Q: What chemical problem does this site pose for a binder?

A: The target, a DUF302 domain-containing protein from an unclassified Synechococcus, presents a strand beside a helix. Exposed backbone needs hydrogen-bond partners, while acidic, basic and nonpolar side chains lie close together, each suiting different chemistry. The binder is a nanobody. All structures and outcomes here are computed predictions, unverified by measurement.

Q: These are the sequences, numbered sequentially along each chain rather than by an antibody scheme.

Target: MLAVLDLGDSLRSKGINFSEQCQVFEVCNPQQAAYVLSKDMKLTMALPCRISVFTEAGQTRIGMIRPEGMLSNLSTEPGLIELAHDVESATTAIIQAAAI

Starting nanobody: QVQLVESGGGLVQAGGSLRLACIASGRTISIYDMAWFRQAPGKEREFVAAITRSSDSTYYGESVKGRFTISRDNAKNTVYLQMNRLKPEDTAVYFCAADDLDYVYTFTPGAFDFWGQGTQVTVSS

Folding the sequences together gives this model.
């Protein structure tokens, strides 16, 4: 985990009437990030992976946008697609462990 | 829209095995995360197992880990739940569920949009 952004508190601190909880957690495996960037530096715009903890319709949710879908829309490099599978599997495991 | 139909439920003695199947139609299951949930009388729906679309990674509820195995056959458009060493506590209606969203959430009932009608599993002592 690289960083935490409490977006909900940030919005409220600027006077915006925002009633939900919203925290964004940045997660990064340095070896995987280095591999991705070695193939195409423009992919830095999709990094790092973000896991959000937020409220919606009275429920707390923990989730992320799927890394495989995101990367496969940006690159056809076979090594990146295989890595995206690994990244998605690892981050999915983090999300399920956090629900305990 | 994907349609899900469960089968394979029934009555089994404790210690026995059952294999549930969830047959999908309308859409190929290759684009979905697939899961099994169960609901015993008077209780909330409980996560049993999930298999992801991208890597076929599998996840299990704590009470079934080591005893149940989820698997997927994309060619038959079917998801299976192999249930071994069954206990009376496993008695429930078992539901197949599917999610094709571009997000992944924790595996709760609210994370899945598509559901089968359920199949009853009864484990006698």

Is the first candidate, with binder mutations D102Y, Y103W and F107L, predicted to give the target a stronger partner than the start?

A: No, a far weaker one, so the start stays. In the binder's CDR3, Asp102 and Tyr103 hydrogen-bond through their backbones to target Arg66, and Phe107 rests against target Gln96. The candidate has no reliable docked structure. Bulkier rings may crowd the loop, but the three effects cannot be separated.

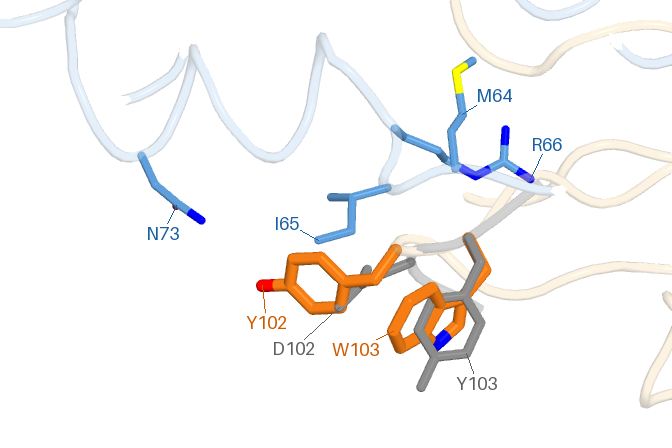
D102Y and Y103W near target Met64, Ile65, Arg66 and Asn73, with old side chains gray, new ones orange and target residues blue. Dashes in these pictures mark polar contacts in a single prediction; the discussion ignores those that don't recur across predictions.

Q: Judge the S55R, D113N candidate: does predicted binding drop?

A: No, it climbs, and both mutations are kept. Ser55 in CDR2 only grazes the target helix. Arginine forms salt bridges with target Glu82 and Asp86 and lies against His85 and Ser89. A long, positive side chain suits this acidic patch and is the likelier cause, since binder position 113 makes no lasting contact either way.

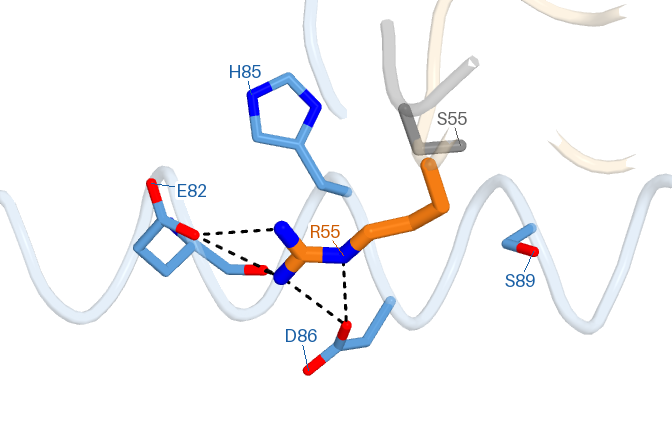
S55R beside target Glu82, His85, Asp86 and Ser89.

Q: True or false: D33Y with L101W weakens predicted binding.

A: True, severely, and both are discarded. Asp33 in CDR1 pairs with the charge of target Arg66, which also bonds to the backbone of binder Leu101. No dependable binding mode emerges with the replacements. Two large rings may overcrowd that arginine's surroundings.

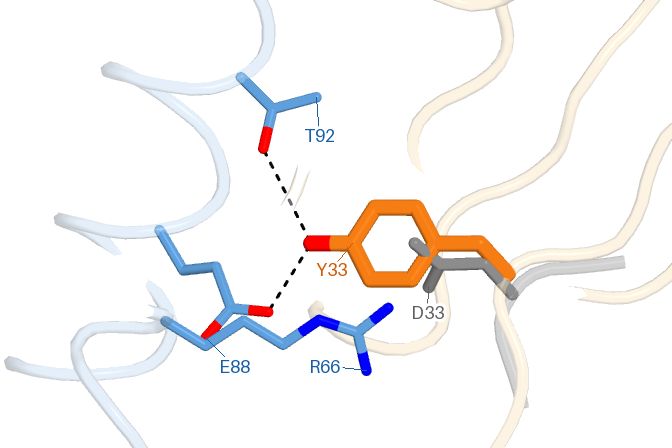
D33Y near target Arg66, Glu88 and Thr92.

Q: Describe the change in predicted affinity from G110R.

A: It rises, giving a new best design so far. Gly110 in CDR3 hardly reaches target Arg61. Arginine forms a salt bridge with target Glu56, hydrogen-bonds to Gln59 and lies along Gln59 and Arg61, despite the latter's like charge. A long side chain probably helps by covering surface that glycine cannot reach.

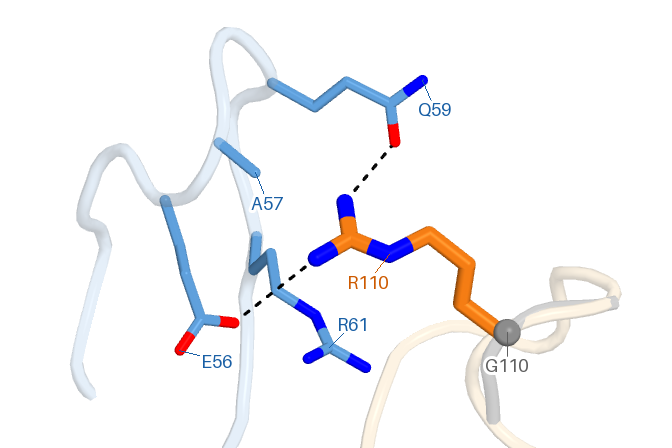
G110R beside target Glu56, Ala57, Gln59 and Arg61.

Q: Do Y59T and F107Q make a stronger predicted partner than the best design so far?

A: No, a much weaker one, and neither is kept. Tyr59 in CDR2 covers target Thr92, Ala93 and Gln96, and binder Phe107 also leans on Gln96. The candidate finds no convincing placement, perhaps because smaller polar side chains cannot replace two broad rings against the helix.

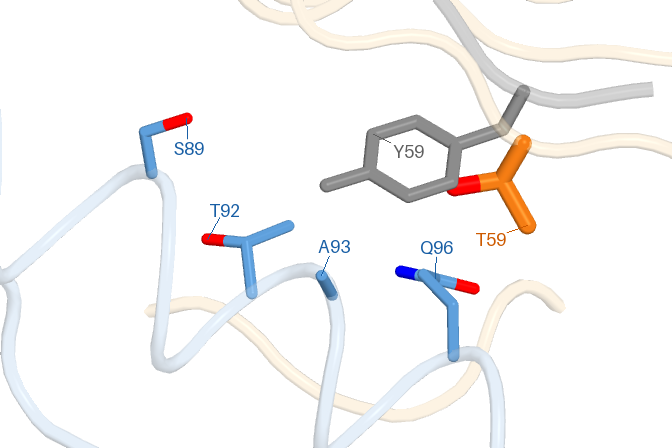
Y59T near target Ser89, Thr92, Ala93 and Gln96.

Q: Judge R55D, Y59L and F107I together: does modelled binding drop?

A: Yes, steeply, with no trustworthy pose, so the candidate is set aside. Aspartate replaces the arginine that bridges target Glu82 and Asp86, plausibly turning attraction into repulsion. Both rings on the helix also become aliphatic. Any of these changes could be responsible.

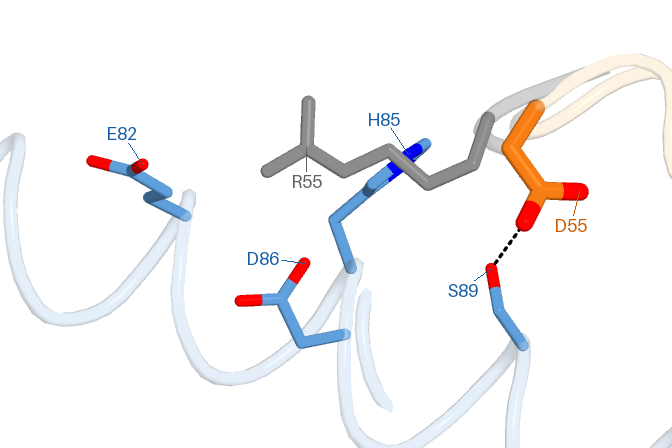
R55D near target Glu82, His85, Asp86 and Ser89.

Q: True or false: S57D, Y103L and T106H make a weaker predicted binder.

A: False, it becomes stronger, and all three carry forward. Asp57 in CDR2 keeps serine's hydrogen bond to target Ser89, and Leu103 still touches target Ile65. His106 retains threonine's backbone pairing with target Ile62, but its packing shifts from Ile62, Ile95 and Ala99 to Ile95 and Gln96, and it adds a hydrogen bond to the Ala98 backbone. Target Arg66 also trades salt bridges with binder Asp33 and Asp99 for one with Asp102. Histidine's polar ring may suit the helix end, though no mutation is isolated.

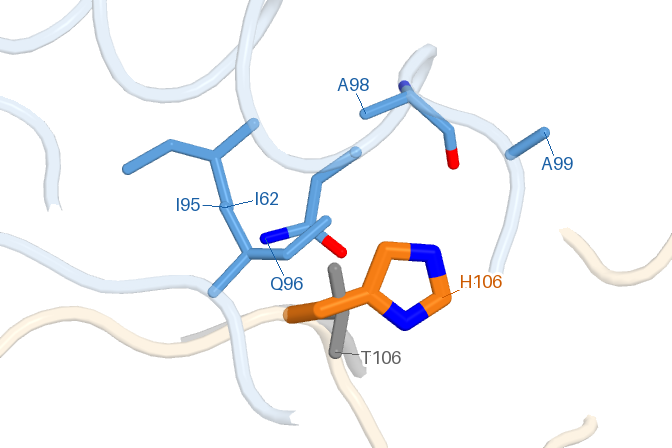
T106H among target Ile62, Ile95, Gln96, Ala98 and Ala99.

Q: What happens to predicted affinity with Y59F and L101S?

A: It rises, making this the best design so far. Phenylalanine loses tyrosine's hydrogen bond to the target Ala93 backbone but still covers Thr92, Ala93 and Gln96, suggesting that the ring matters more than the hydroxyl. Ser101, like leucine, only brushes target Arg66, whose salt bridge returns from binder Asp102 to Asp33. Which mutation brings the gain is unclear.

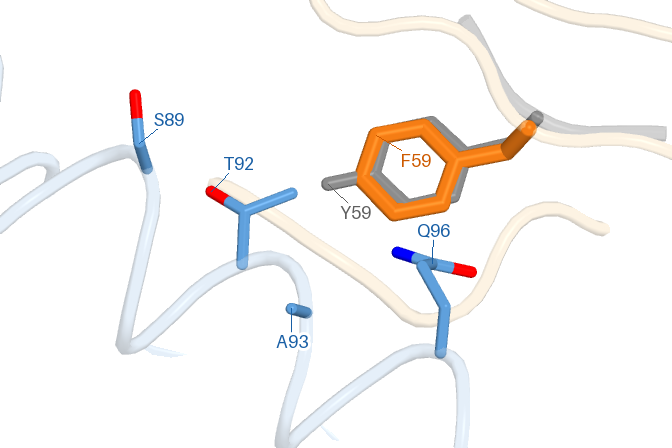
Y59F beside target Ser89, Thr92, Ala93 and Gln96.

Q: Would S101T give the target a stronger partner in the predictions?

A: No, an equivalent one, so serine stays. Both side chains sit at the fringe of target Arg66, and the extra methyl group gains no contact.

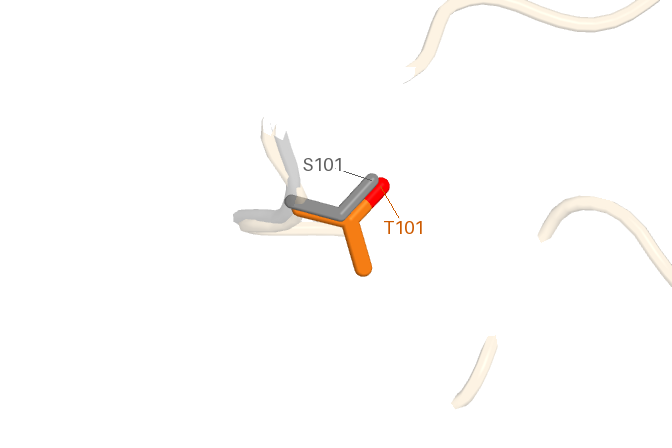
S101T, with no target residue close enough to be drawn.

Q: Judge D102Q with R110M: does computed binding drop?

A: No, it holds steady, and the pair is not adopted. Gln102 preserves the backbone pairing with target Arg66. Met110 gives up the salt bridge to target Glu56 and the hydrogen bond to Gln59, yet lies against Gln59 and Arg61. Reach may therefore count as much as charge here, with lost attraction perhaps offset by less repulsion from Arg61.

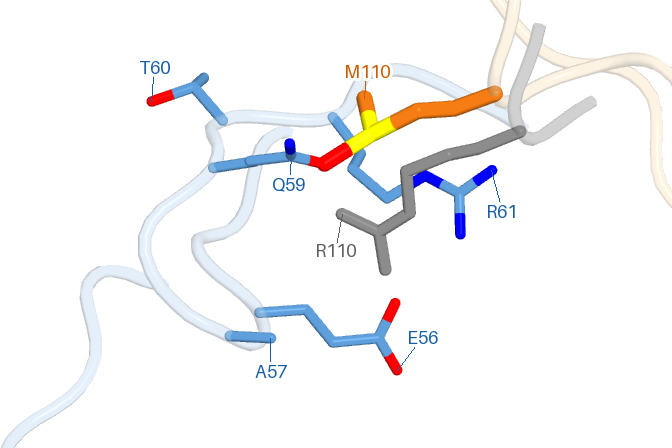
R110M beside target Glu56, Ala57, Gln59, Thr60 and Arg61.

Q: True or false: R53H, S54D and F107E weaken predicted binding.

A: True, greatly, and they are rejected. Binder Arg53 lies against target Arg66, Ser54 skims target His85 and Glu88, and Phe107 presses on target Gln96. No credible complex is predicted, so the cause is uncertain, although losing Phe107 again accompanies a large fall.

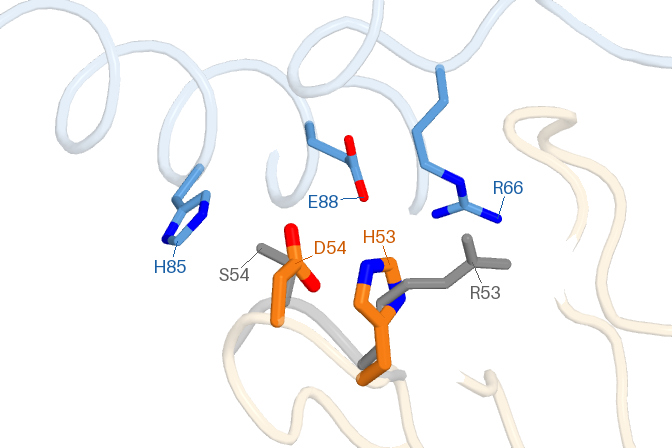
R53H and S54D laid onto the earlier design's pose, near target Arg66, His85 and Glu88.

Q: Describe the effect of S54G on predicted affinity.

A: It holds steady, and serine remains. Binder Ser54 has only glancing contact with target His85 and Glu88, and glycine still brushes His85, so this side chain seems to contribute little.

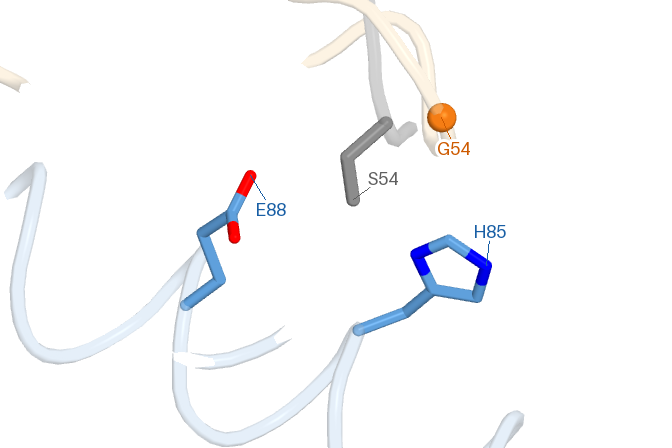
S54G near target His85 and Glu88.

Q: Are I31T, S54G and D99N together expected to make a stronger partner?

A: No, a comparable one, leaving the best design so far unchanged. Position 31 in CDR1 has no stable target contact with either residue. Binder positions 54 and 99 stay on the margins of target His85 and Arg66, respectively.

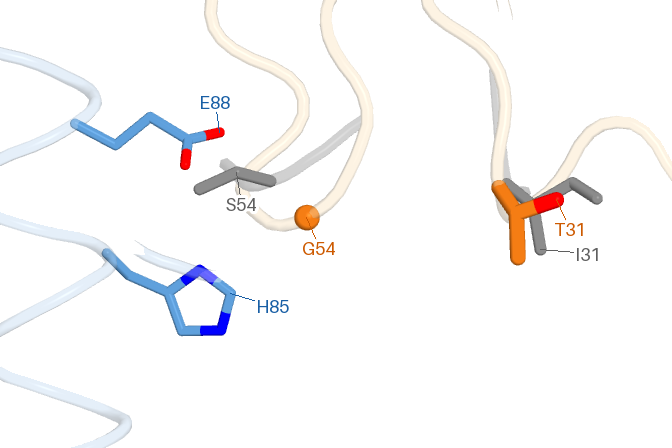
S54G and I31T, shown with target His85 and Glu88.

Q: Judge T52Y, V104A and Y105K: does predicted binding drop?

A: Yes, sharply, so none is retained. In CDR2, Tyr52 gains contacts with target Arg66 and Thr92 that threonine largely lacks. In CDR3, however, Ala104 loses valine's packing on target Met64, Arg66 and Thr92. Lys105 loses tyrosine's contact with target Arg61 and brings a like charge near it. Binder Arg55 also lets go of target Asp86. The backbone bonds at 104 and 105 survive, suggesting that they are insufficient without side-chain packing.

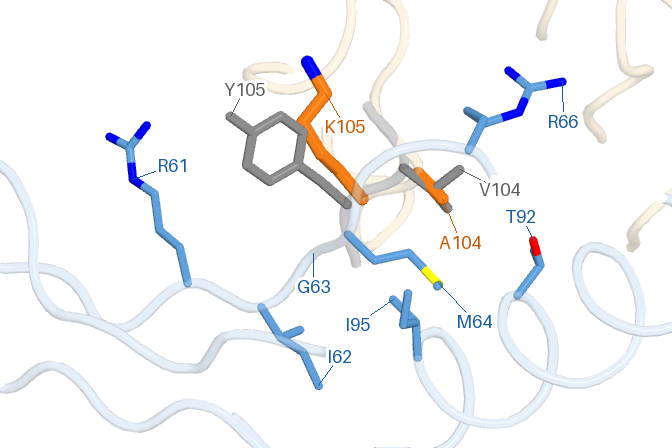
V104A and Y105K near target Arg61, Ile62, Gly63, Met64, Arg66, Thr92 and Ile95.

Q: True or false: D99N alone weakens modelled binding.

A: False; it barely shifts, and the mutation is not taken up. Binder Asp99 by now only grazes target Arg66, as does asparagine, so its charge appears dispensable.

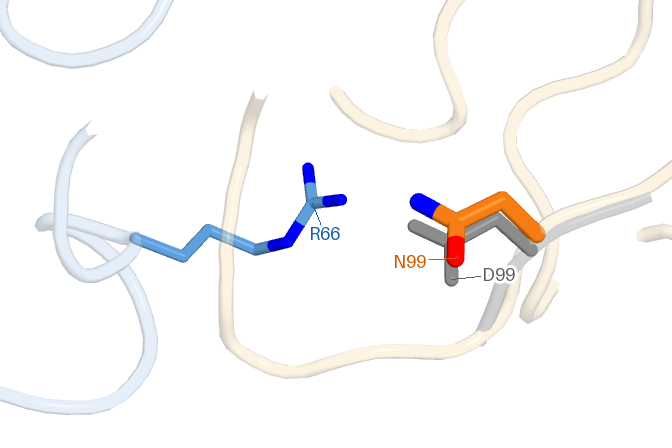
D99N near target Arg66.

Q: How does predicted affinity respond to I31T with S54G?

A: It stays level, and the best design so far stands. Binder Thr31 makes no lasting contact and Gly54 only skirts target His85, consistent with both being peripheral.

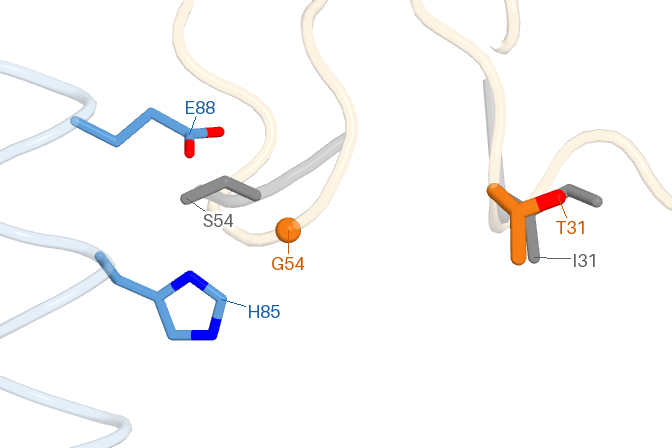
The S54G and I31T pair, with target His85 and Glu88.

Q: Does S54E give the target a stronger predicted partner?

A: No, an equivalent one, so Ser54 stays. Glutamate reaches far enough to rest on target His85, without evident benefit. An acid is thus tolerated here despite nearby target Glu88.

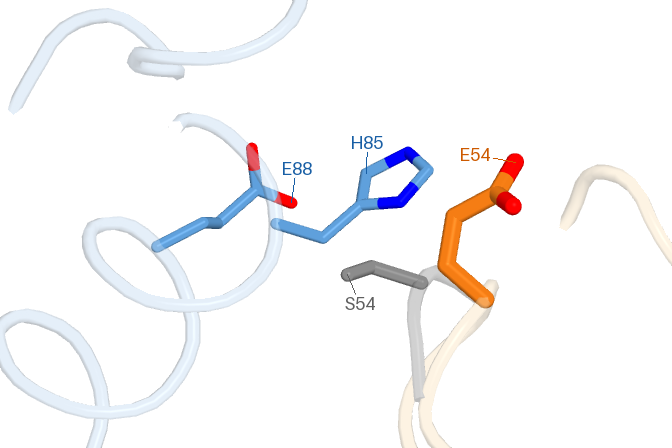
S54E beside target His85 and Glu88.

Q: Judge I31T, D99V and T108S: does computed binding drop?

A: No, it climbs, and all three are kept. Val99 loses aspartate's faint contact with target Arg66, and binder positions 31 and 108 have no steady contact before or after. These contacts do not explain the gain, which might reflect a change in how the loops are supported.

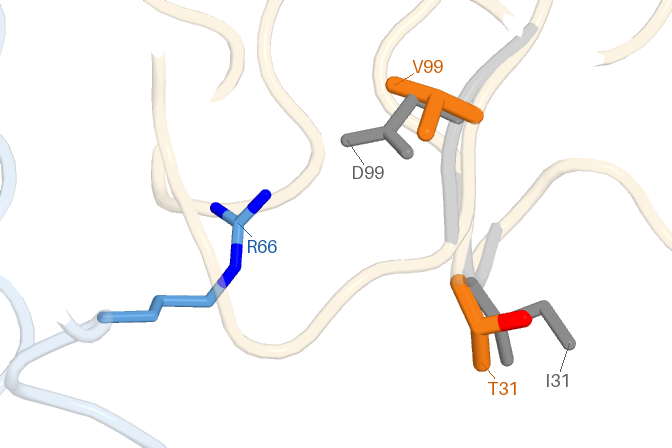
D99V and I31T, shown with target Arg66.

Q: Which design is best overall?

A: That last candidate, predicted to bind far better than the start, with a confidently modelled interface. It carries I31T, S55R, S57D, Y59F, D99V, L101S, Y103L, T106H, T108S, G110R and D113N.

Final nanobody: QVQLVESGGGLVQAGGSLRLACIASGRTISTYDMAWFRQAPGKEREFVAAITRSRDDTFYGESVKGRFTISRDNAKNTVYLQMNRLKPEDTAVYFCAAVDSDLVYHFSPRAFNFWGQGTQVTVSS

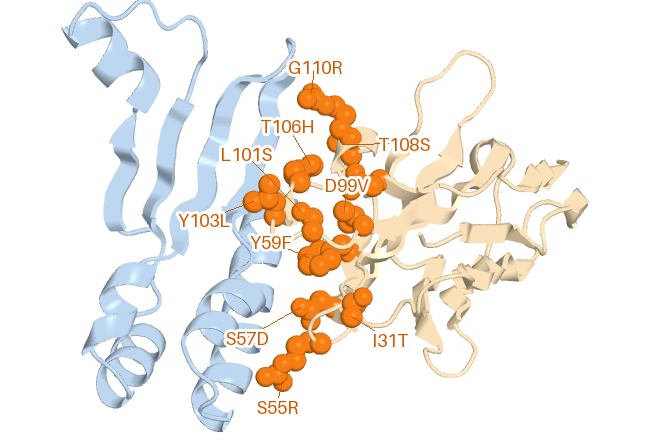
The whole final complex, with the target pale blue, the binder pale orange and side chains that differ from the start as orange spheres.

Q: What does this target want from a binder?

A: The predictions favor a CDR3 whose backbone at 102, 104 and 106 pairs with target Arg66, Met64 and Ile62. Side chains complete that fit: nonpolar Leu103 and Val104 against target Ile65 and Met64, Tyr105 against Arg61, and His106 at the helix end. Binder position 110 favors a long side chain over target Gln59 and Arg61, with arginine or methionine both serving.

Along the helix, they favor a positive residue at binder position 55 for target Glu82 and Asp86, a hydrogen-bonding residue at 57 for Ser89, and aromatic rings at 59 and 107 around Gln96. Binder Asp33 supplies a countercharge for target Arg66, while positions 31, 54 and 99 tolerate change.

They disfavor crowding target Arg66 with large rings, placing an acid at binder position 55, and giving up the packing at 59, 104, 105 or 107. Each warning comes from mutations made in combination, so the individual causes remain inferences.